An exposed phenylalanine on a loop marks this site on RWD domain-containing protein 4 from Cimicomorpha. Beside it lie helices that mix hydrophobic side chains with many glutamates. The binder is a helical minibinder of 74 residues.

Target sequence: MDEQEEEREVVMAIYDGDPAFHQLTPVTYQYKYGEDGDPKSFLIELSWTENYPNEAPSFNMDTFYNKHVSDSVKKKISGYLKQEAENLKGFAMTYSLFEGVKEKLDDFLADAEATETVAVTDVAEEKDEERWFRLISEEANL

Starting binder: QEEEEEERRGRNREYRQRRRRRREKLEKIYEFLAKRMAKFAQSPDPARRERVLRYLLRMAEKFMELMEEAARRQ

Structure prediction before any mutation:
Amino acid sequence: MDEQEEEREVVMAIYDGDPAFHQLTPVTYQYKYGEDGDPKSFLIELSWTENYPNEAPSFNMDTFYNKHVSDSVKKKISGYLKQEAENLKGFAMTYSLFEGVKEKLDDFLADAEATETVAVTDVAEEKDEERWFRLISEEANL
Amino acid sequence: QEEEEEERRGRNREYRQRRRRRREKLEKIYEFLAKRMAKFAQSPDPARRERVLRYLLRMAEKFMELMEEAARRQ
């Protein structure tokens, strides 16, 4: 019996009906924390490697959804995930990793409040203004 | 009249199928949890014991939540 197949069935069953959970492929999973439009919302993408769970999964916090998440917050969350994955090697850990982040959510977000500046603009207008601000900032930084 | 009764029978079959699928889902979670507890009992690595135990307890609590939810729907 493939341990990945067993975990896939269980993870899909546990998160059935949870709109924050999304399966991208049979080995790639996402969990969204917070609500859409919330400046403190972020998404974690987790992918199983061939040797998972005997080796840690890979984590991706650089998706477009997370463009407003500071590097400090991303590093803190990624560090937590890497440490927990080492402690759980040999055991199916996807549910535990996603829930562990949820338990520490306030700790991670406390750092985020110090760095957010543009989270309240409309999504469409936000993209246009963000592009303009980036261009202007590069010119002015001279 | 007879179509209405046949539709009622169809809804009853769907209800029973949903209950069976929910039971099967819970059985898979239970079997998965039991296998991981057995693996934990065979692995005497003290450096990892607390983390693995906490993981197993979190899954057991979730399993109990899902069982209680299923019982309320019965």

All structures and binding effects here are computed, and none comes from experiment.

The binder's first helix runs along the target from Glu3 to Asp16, and its second faces the stretch from Glu84 to Glu103. Both meet the loop phenylalanine, target Phe91. Each mutant is compared with the baseline, the best design up to that point. Substitutions always refer to the binder.

## Val52Thr/Met59Val

In the binder's second helix, Val52 rests against target Phe91 and Met59 against target Tyr95. With both replaced, predicted binding is sharply reduced. No reliable bound structure emerges. A hydroxyl beside Phe91 and a shorter reach toward Tyr95 could each disturb hydrophobic packing.

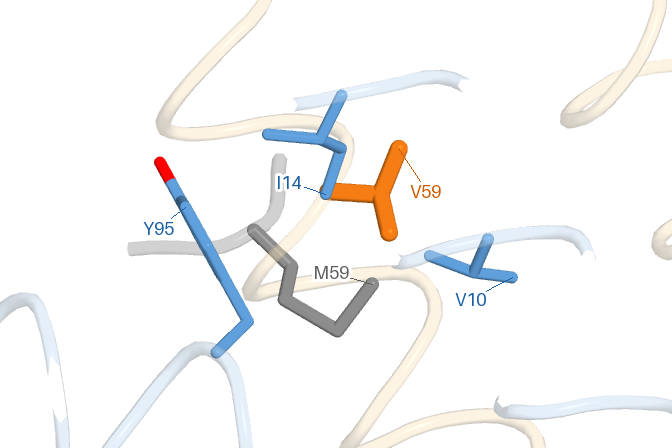
Met59Val near target Val10, Ile14 and Tyr95, with the old side chain gray, the new one orange and target residues blue. Dashes in these pictures mark polar contacts in a single prediction; a bond that most other predictions lack is treated as absent in the text.

## Arg36Met/Arg48Lys

Arg36, in the first helix, forms a salt bridge with target Glu6. Arg48, in the binder's loop, touches target Asn87 and hydrogen-bonds to the Lys89 backbone. The predicted effect is negative, and the binder's placement becomes uncertain. Methionine cannot form the salt bridge, and lysine may poorly imitate arginine's hydrogen bonding.

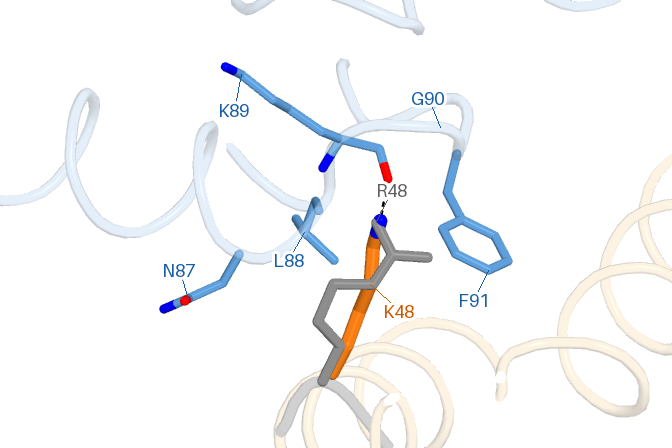
Arg48Lys beside the target segment from Asn87 to Phe91.

## Arg48Val/Lys62Arg

Arg48 contacts target Asn87 and Lys89, while Lys62, in the second helix, lies against target Ile14 and Tyr95. This mutant is predicted to bind more weakly. Its bound position is unresolved. Valine offers no side-chain hydrogen bonds, though the bulkier tip at position 62 may also contribute.

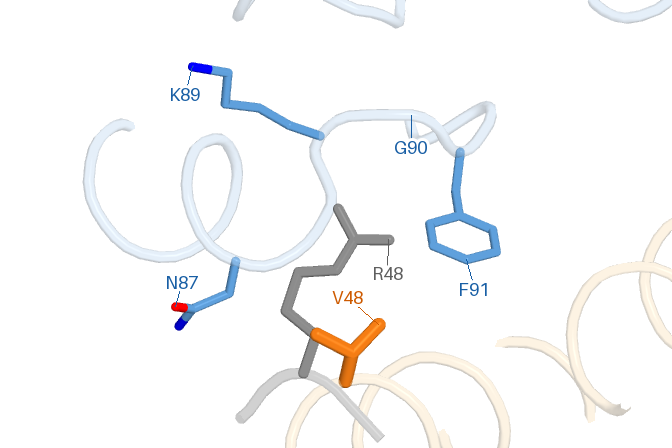
Arg48Val with target Asn87, Lys89, Gly90 and Phe91.

## Arg51Asn/Met64Asn

In the second helix, Arg51 pairs with target Glu84 and touches Asn87, whereas Met64 has no lasting target contact. The substitutions are expected to enhance affinity, and the mutant becomes the baseline. Asn51 keeps the Asn87 contact, Asn64 stays out of the interface, and binder Ile29 now reaches target Ile14. The Glu84 salt bridge appears dispensable, but neither substitution can be credited separately.

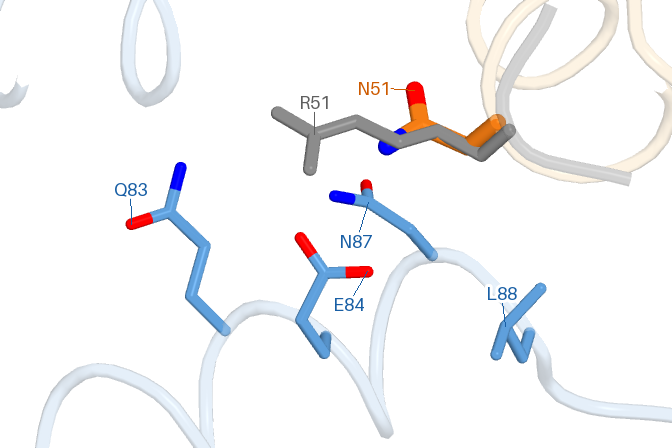
Arg51Asn with target Gln83, Glu84, Asn87 and Leu88.

## Phe32Met

Phe32 projects from the first helix toward target Glu6, Glu7, Val10 and Ala92. Methionine here is expected to reduce affinity greatly. No dependable complex is obtained. A broad, rigid ring probably fills the space between the target's helix and loop better than a flexible chain, even a hydrophobic one.

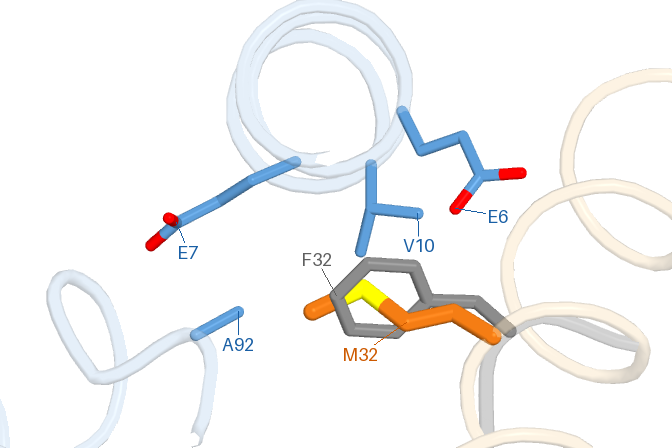
Phe32Met among target Glu6, Glu7, Val10 and Ala92.

## Arg36Thr/Glu50Arg

In the current baseline, Arg36 bridges target Glu3 and Glu6 and leans on Phe91, while Glu50, in the second helix, makes no consistent contact. The predicted effect is strongly negative. Thr36 retains only Phe91, and Arg50 finds no partner. Binder Phe32 also loses target Glu7, and binder Tyr55 loses Leu88 and Phe91. The missing salt bridges may loosen the surrounding interface.

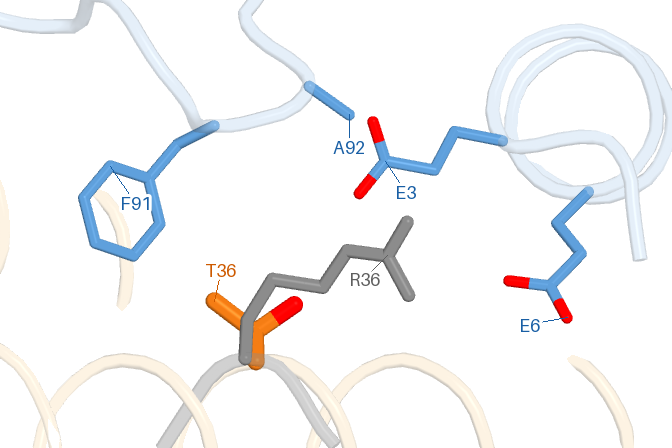
Arg36Thr with target Glu3, Glu6, Phe91 and Ala92.

## Lys62Tyr

Lys62 lies against target Ile14 and Tyr95. With tyrosine in its place, the binder is predicted to bind far more weakly. The model cannot place it with confidence. The ring may be too bulky for a spot that suits a slender chain, and it removes a positive charge facing an acidic target.

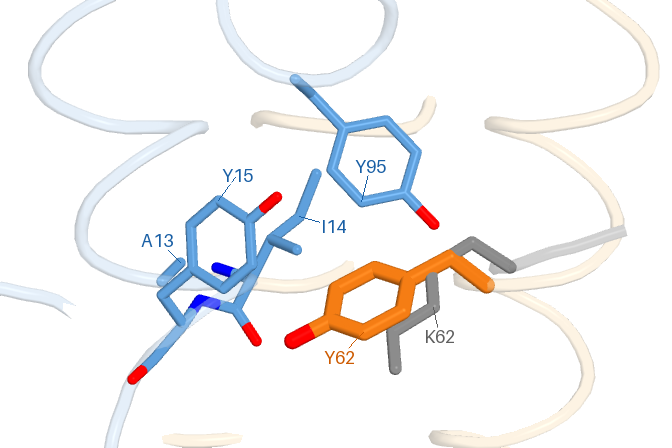
Lys62Tyr laid onto the earlier design's pose, with target Ala13, Ile14, Tyr15 and Tyr95.

## Asn51Asp

Asn51 touches target Asn87. Predicted binding is improved by aspartate, which is carried forward. Asp51 preserves that contact but sits near the like-charged target Glu84, so the contacts do not explain the gain. One possibility is that aspartate stabilizes the start of the binder's second helix, where negative charge is generally favorable.

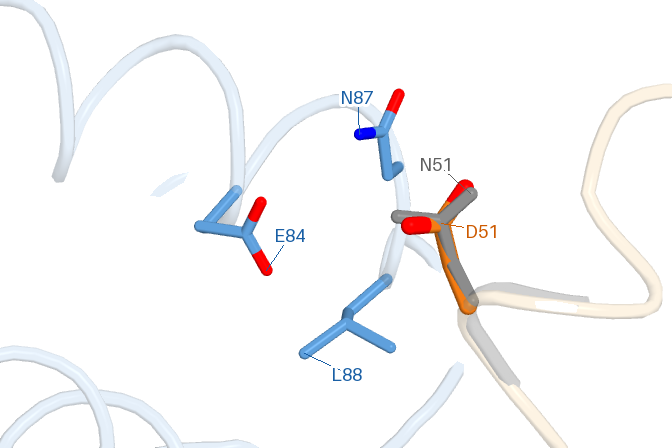
Asn51Asp with target Glu84, Asn87 and Leu88.

## Asp51Ser/Lys62Gln

Asp51 contacts target Asn87 close to Glu84, and Lys62 contacts target Ile14 and Tyr95. Together the substitutions are expected to reduce affinity substantially. Yet Ser51 hydrogen-bonds to Asn87 and reaches Leu88, Gln62 keeps both neighbors and hydrogen-bonds to Tyr95, and binder Met59 gains Ile14. These added contacts do not account for the result, which may instead reflect the loss of either charge.

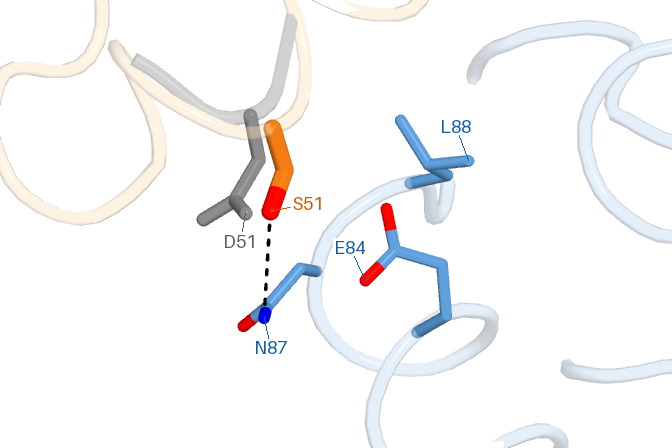
Asp51Ser with target Glu84, Asn87 and Leu88.

## Ile29Phe/Lys35Arg

In the first helix, Ile29 covers target Ala13 and Ile14, and Lys35 pairs with target Glu6. Predicted binding is essentially unchanged, so the baseline stays. Phe29 trades Ala13 for Val10, and Arg35 maintains the salt bridge. Binder Arg36 loses its bridge to Glu3, and binder Arg58 its hydrogen bond to Ser96. The pair may be tolerated because each position keeps its chemical character.

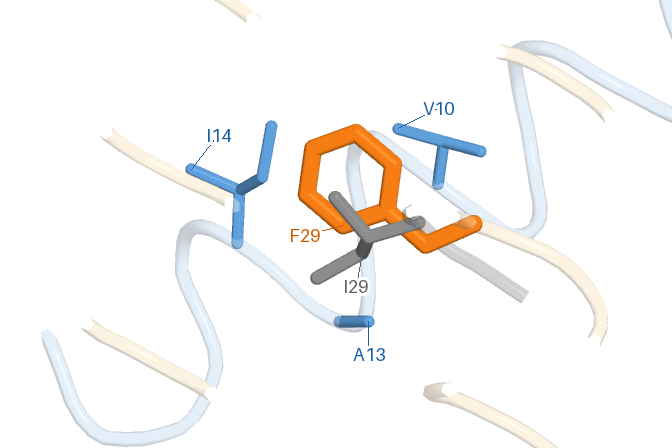
Ile29Phe with target Val10, Ala13 and Ile14.

## Arg48Glu/Lys62Gln

Arg48 now hydrogen-bonds to the backbone of both target Asn87 and Lys89, and Lys62 rests on target Ile14 and Tyr95. The mutant is predicted to bind much more weakly and has no well-defined bound position. Glutamate cannot donate hydrogen bonds to backbone carbonyls, and the combined loss of positive charge probably suits this acidic surface poorly.

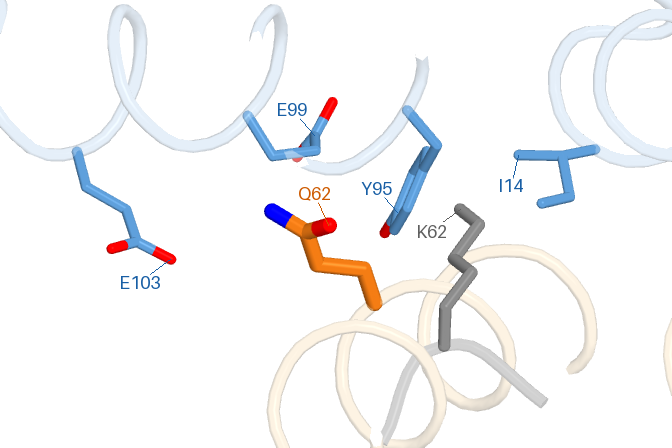
Lys62Gln laid onto the earlier design's pose, with target Ile14, Tyr95, Glu99 and Glu103.

## Arg48Thr/Arg54Ile

Arg48 bonds to the target backbone at Asn87 and Lys89, while Arg54, in the second helix, only grazes target Glu84. Predicted binding is reduced. Thr48 still touches Asn87 but makes neither hydrogen bond, Ile54 has no stable contact, and binder Met59 picks up Ile14. The lost backbone bonds are a plausible cause, although position 54 may share in it.

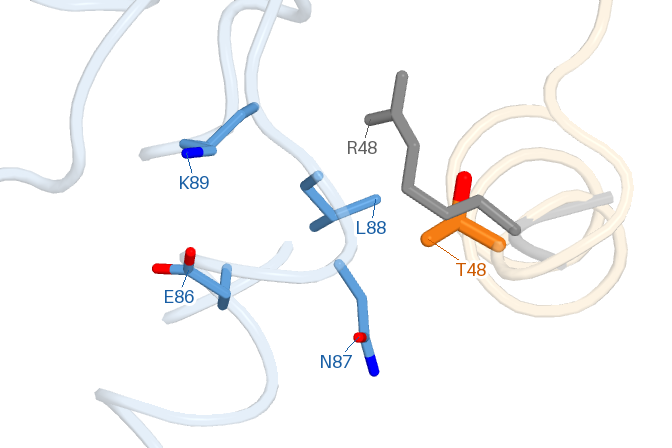
Arg48Thr beside target Glu86, Asn87, Leu88 and Lys89.

## Arg36His/Asp51Glu

Arg36 engages target Glu3, Glu6 and Phe91, and Asp51 sits by target Asn87 and Glu84. A large negative effect is predicted. His36 keeps Phe91 and hydrogen-bonds to the Ala92 backbone but forms no salt bridge, while Glu51 has the same neighbors as aspartate. Binder Tyr55 loses Leu88, and binder Arg58 loses packing against Tyr95 and Ser96. A short, mostly neutral histidine probably cannot replace arginine's charge pairing.

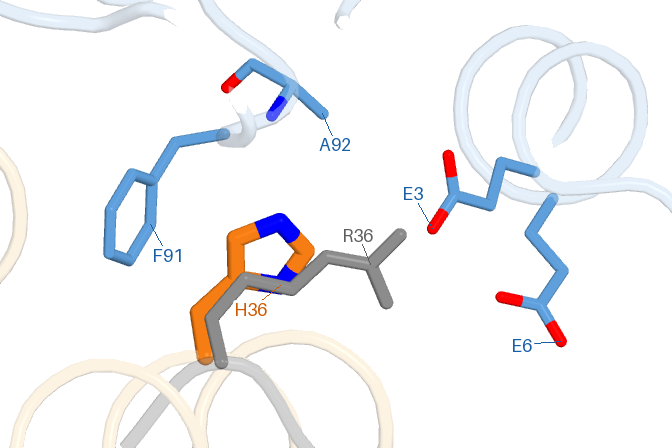
Arg36His with target Glu3, Glu6, Phe91 and Ala92.

## Lys25Gly/Lys62Arg

Lys25, in the first helix, touches target Ala13 and pairs with Asp16, while Lys62 lies on target Ile14 and Tyr95. These substitutions are expected to reduce affinity. Gly25 scarcely reaches Ala13, and Arg62 keeps Tyr95 but meets Ile14 through a backbone hydrogen bond. Binder Lys28 and Met59 gain packing, while Arg58 loses its bond to target Ser96. Glycine removes the salt bridge and may also destabilize the helix.

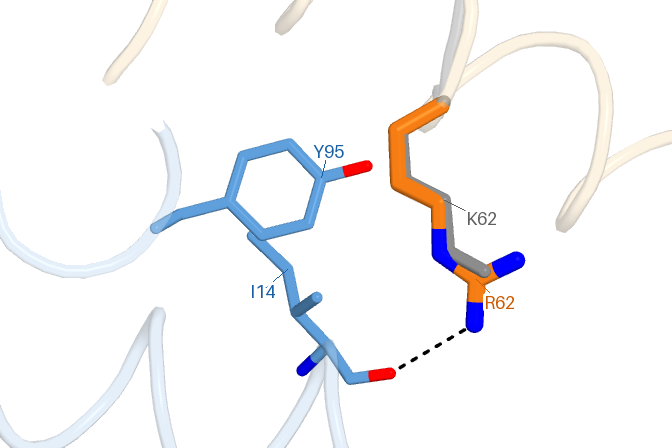
Lys62Arg with target Ile14 and Tyr95.

## Lys25Asn/Arg48Phe

Lys25 contacts target Ala13 and Asp16, and Arg48 holds the target backbone at Asn87 and Lys89. The predicted effect of replacing both is negative. Asn25 keeps Ala13 and hydrogen-bonds to Asp16, which gains a salt bridge from binder Arg21. Phe48 has no persistent contact. The first helix gains packing near target Val10 and Ala13 but loses contacts with Glu3, Glu7 and Phe91, suggesting that the binder shifts when its loop lets go.

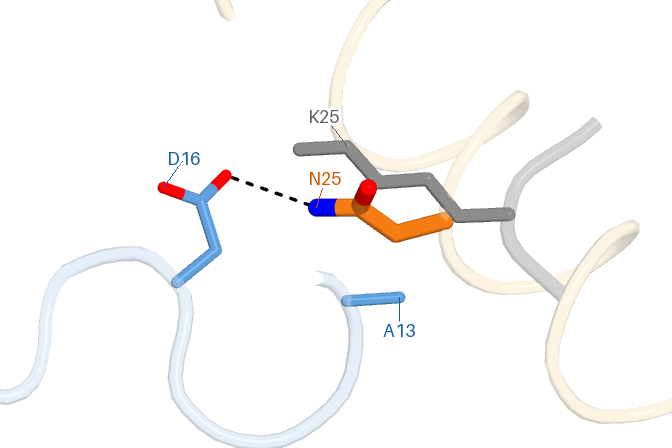
Lys25Asn with target Ala13 and Asp16.

## Arg36Lys/Asp51Asn

Arg36 spans target Glu3, Glu6 and Phe91, and Asp51 touches target Asn87. Predicted binding is markedly reduced. Lys36 merely brushes Phe91 and forms no salt bridge, Asn51 keeps Asn87, and binder Tyr55 and Arg58 each lose an interaction with Ser96. Reversing the earlier gain at position 51 probably contributes, but the contacts also suggest that charge alone is insufficient at position 36.

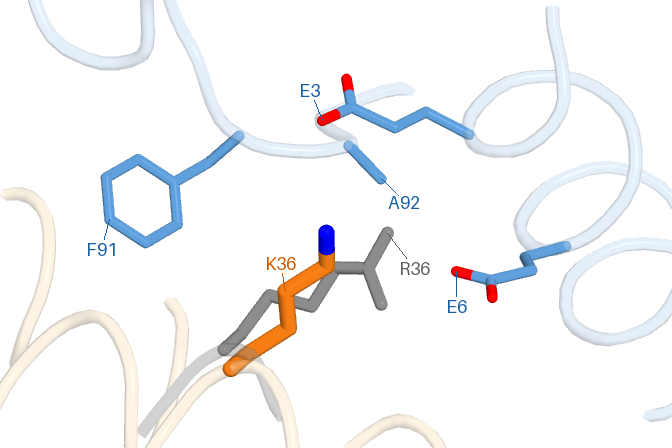
Arg36Lys with target Glu3, Glu6, Phe91 and Ala92.

## Phe32Ser/Arg48Ser

Phe32 sits among target Glu6, Glu7, Val10 and Ala92, and Arg48 bonds to target Asn87 and Lys89. The double serine mutant is predicted to bind far more weakly. No trustworthy arrangement of the chains is found. Serine is probably too small either to fill the ring's space or to reach the target backbone.

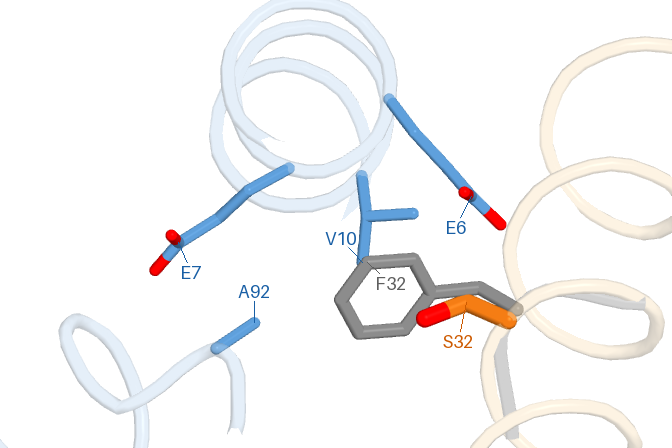
Phe32Ser among target Glu6, Glu7, Val10 and Ala92.

## Met59Leu/Glu61Arg

In the second helix, Met59 contacts target Tyr95, and Glu61 has no regular partner. The predicted effect is positive, and both substitutions enter the baseline. Leu59 keeps Tyr95 and Arg61 just reaches target Glu103, although binder Arg58 loses Tyr95. Leucine may pack more firmly, or the charge reversal may better complement the nearby glutamates. Their contributions are not separated.

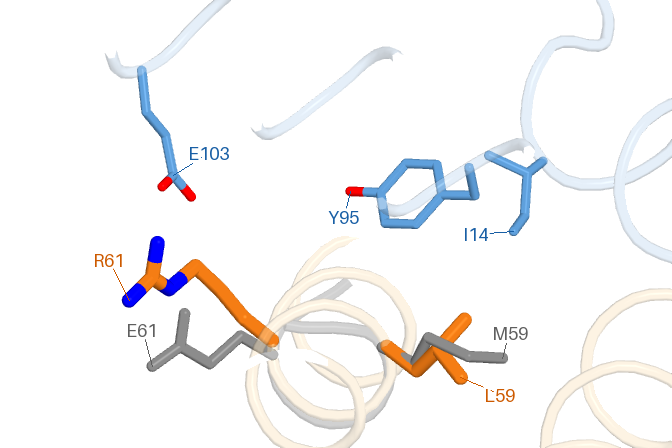
Met59Leu and Glu61Arg with target Ile14, Tyr95 and Glu103.

## Arg48Leu

Arg48 touches target Asn87 and hydrogen-bonds to the backbone there and at Lys89. Leucine is expected to reduce affinity severely. Leu48 preserves only the packing on Asn87. Binder Asp51 gains a hydrogen bond to that residue, and binder Arg58 loses target Glu99. This single substitution suggests that arginine's charged, hydrogen-bonding tip is what matters, in line with the other mutants at this position.

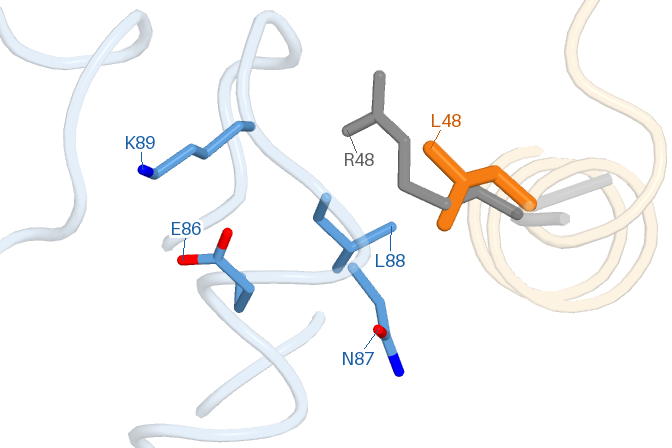
Arg48Leu beside target Glu86, Asn87, Leu88 and Lys89.

## Final design and target preferences

The best design carries Arg51Asp/Met59Leu/Glu61Arg/Met64Asn. It is predicted to bind much more tightly than the starting binder, and its interface is modelled with confidence.

Final binder: QEEEEEERRGRNREYRQRRRRRREKLEKIYEFLAKRMAKFAQSPDPARREDVLRYLLRLARKFNELMEEAARRQ

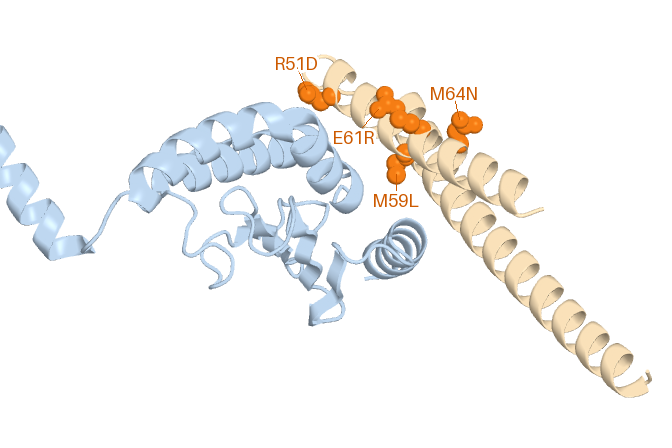
The final complex, with the target pale blue, the binder pale orange and side chains that differ from the start as orange spheres.

The predictions favor a hydrophobic center with positive charges around it. Binder Phe40, Val52, Tyr55 and Lys39 surround target Phe91, though none is varied alone. Position 32 appears to need an aromatic ring against target Val10 and Ala92. Leucine suits position 59 beside target Tyr95, and position 29 tolerates isoleucine or phenylalanine over Ile14.

Arginine is favored at position 48 for the target backbone at Asn87 and Lys89. It is also favored at position 36 for Glu3 and Glu6, though that evidence comes only from paired substitutions. Lysine is preferred at position 62 against Ile14 and Tyr95. Basic residues at binder positions 25, 35, 58 and 61 face target Asp16, Glu6 and Glu103. Position 51 is the exception, favoring aspartate despite nearby Glu84.

The predictions argue against removing the ring at position 32, adding one at 62, or replacing the arginines at 36 and 48, even with lysine. They also caution against judging a substitution by its new hydrogen bonds, since several mutants gain them while losing predicted affinity.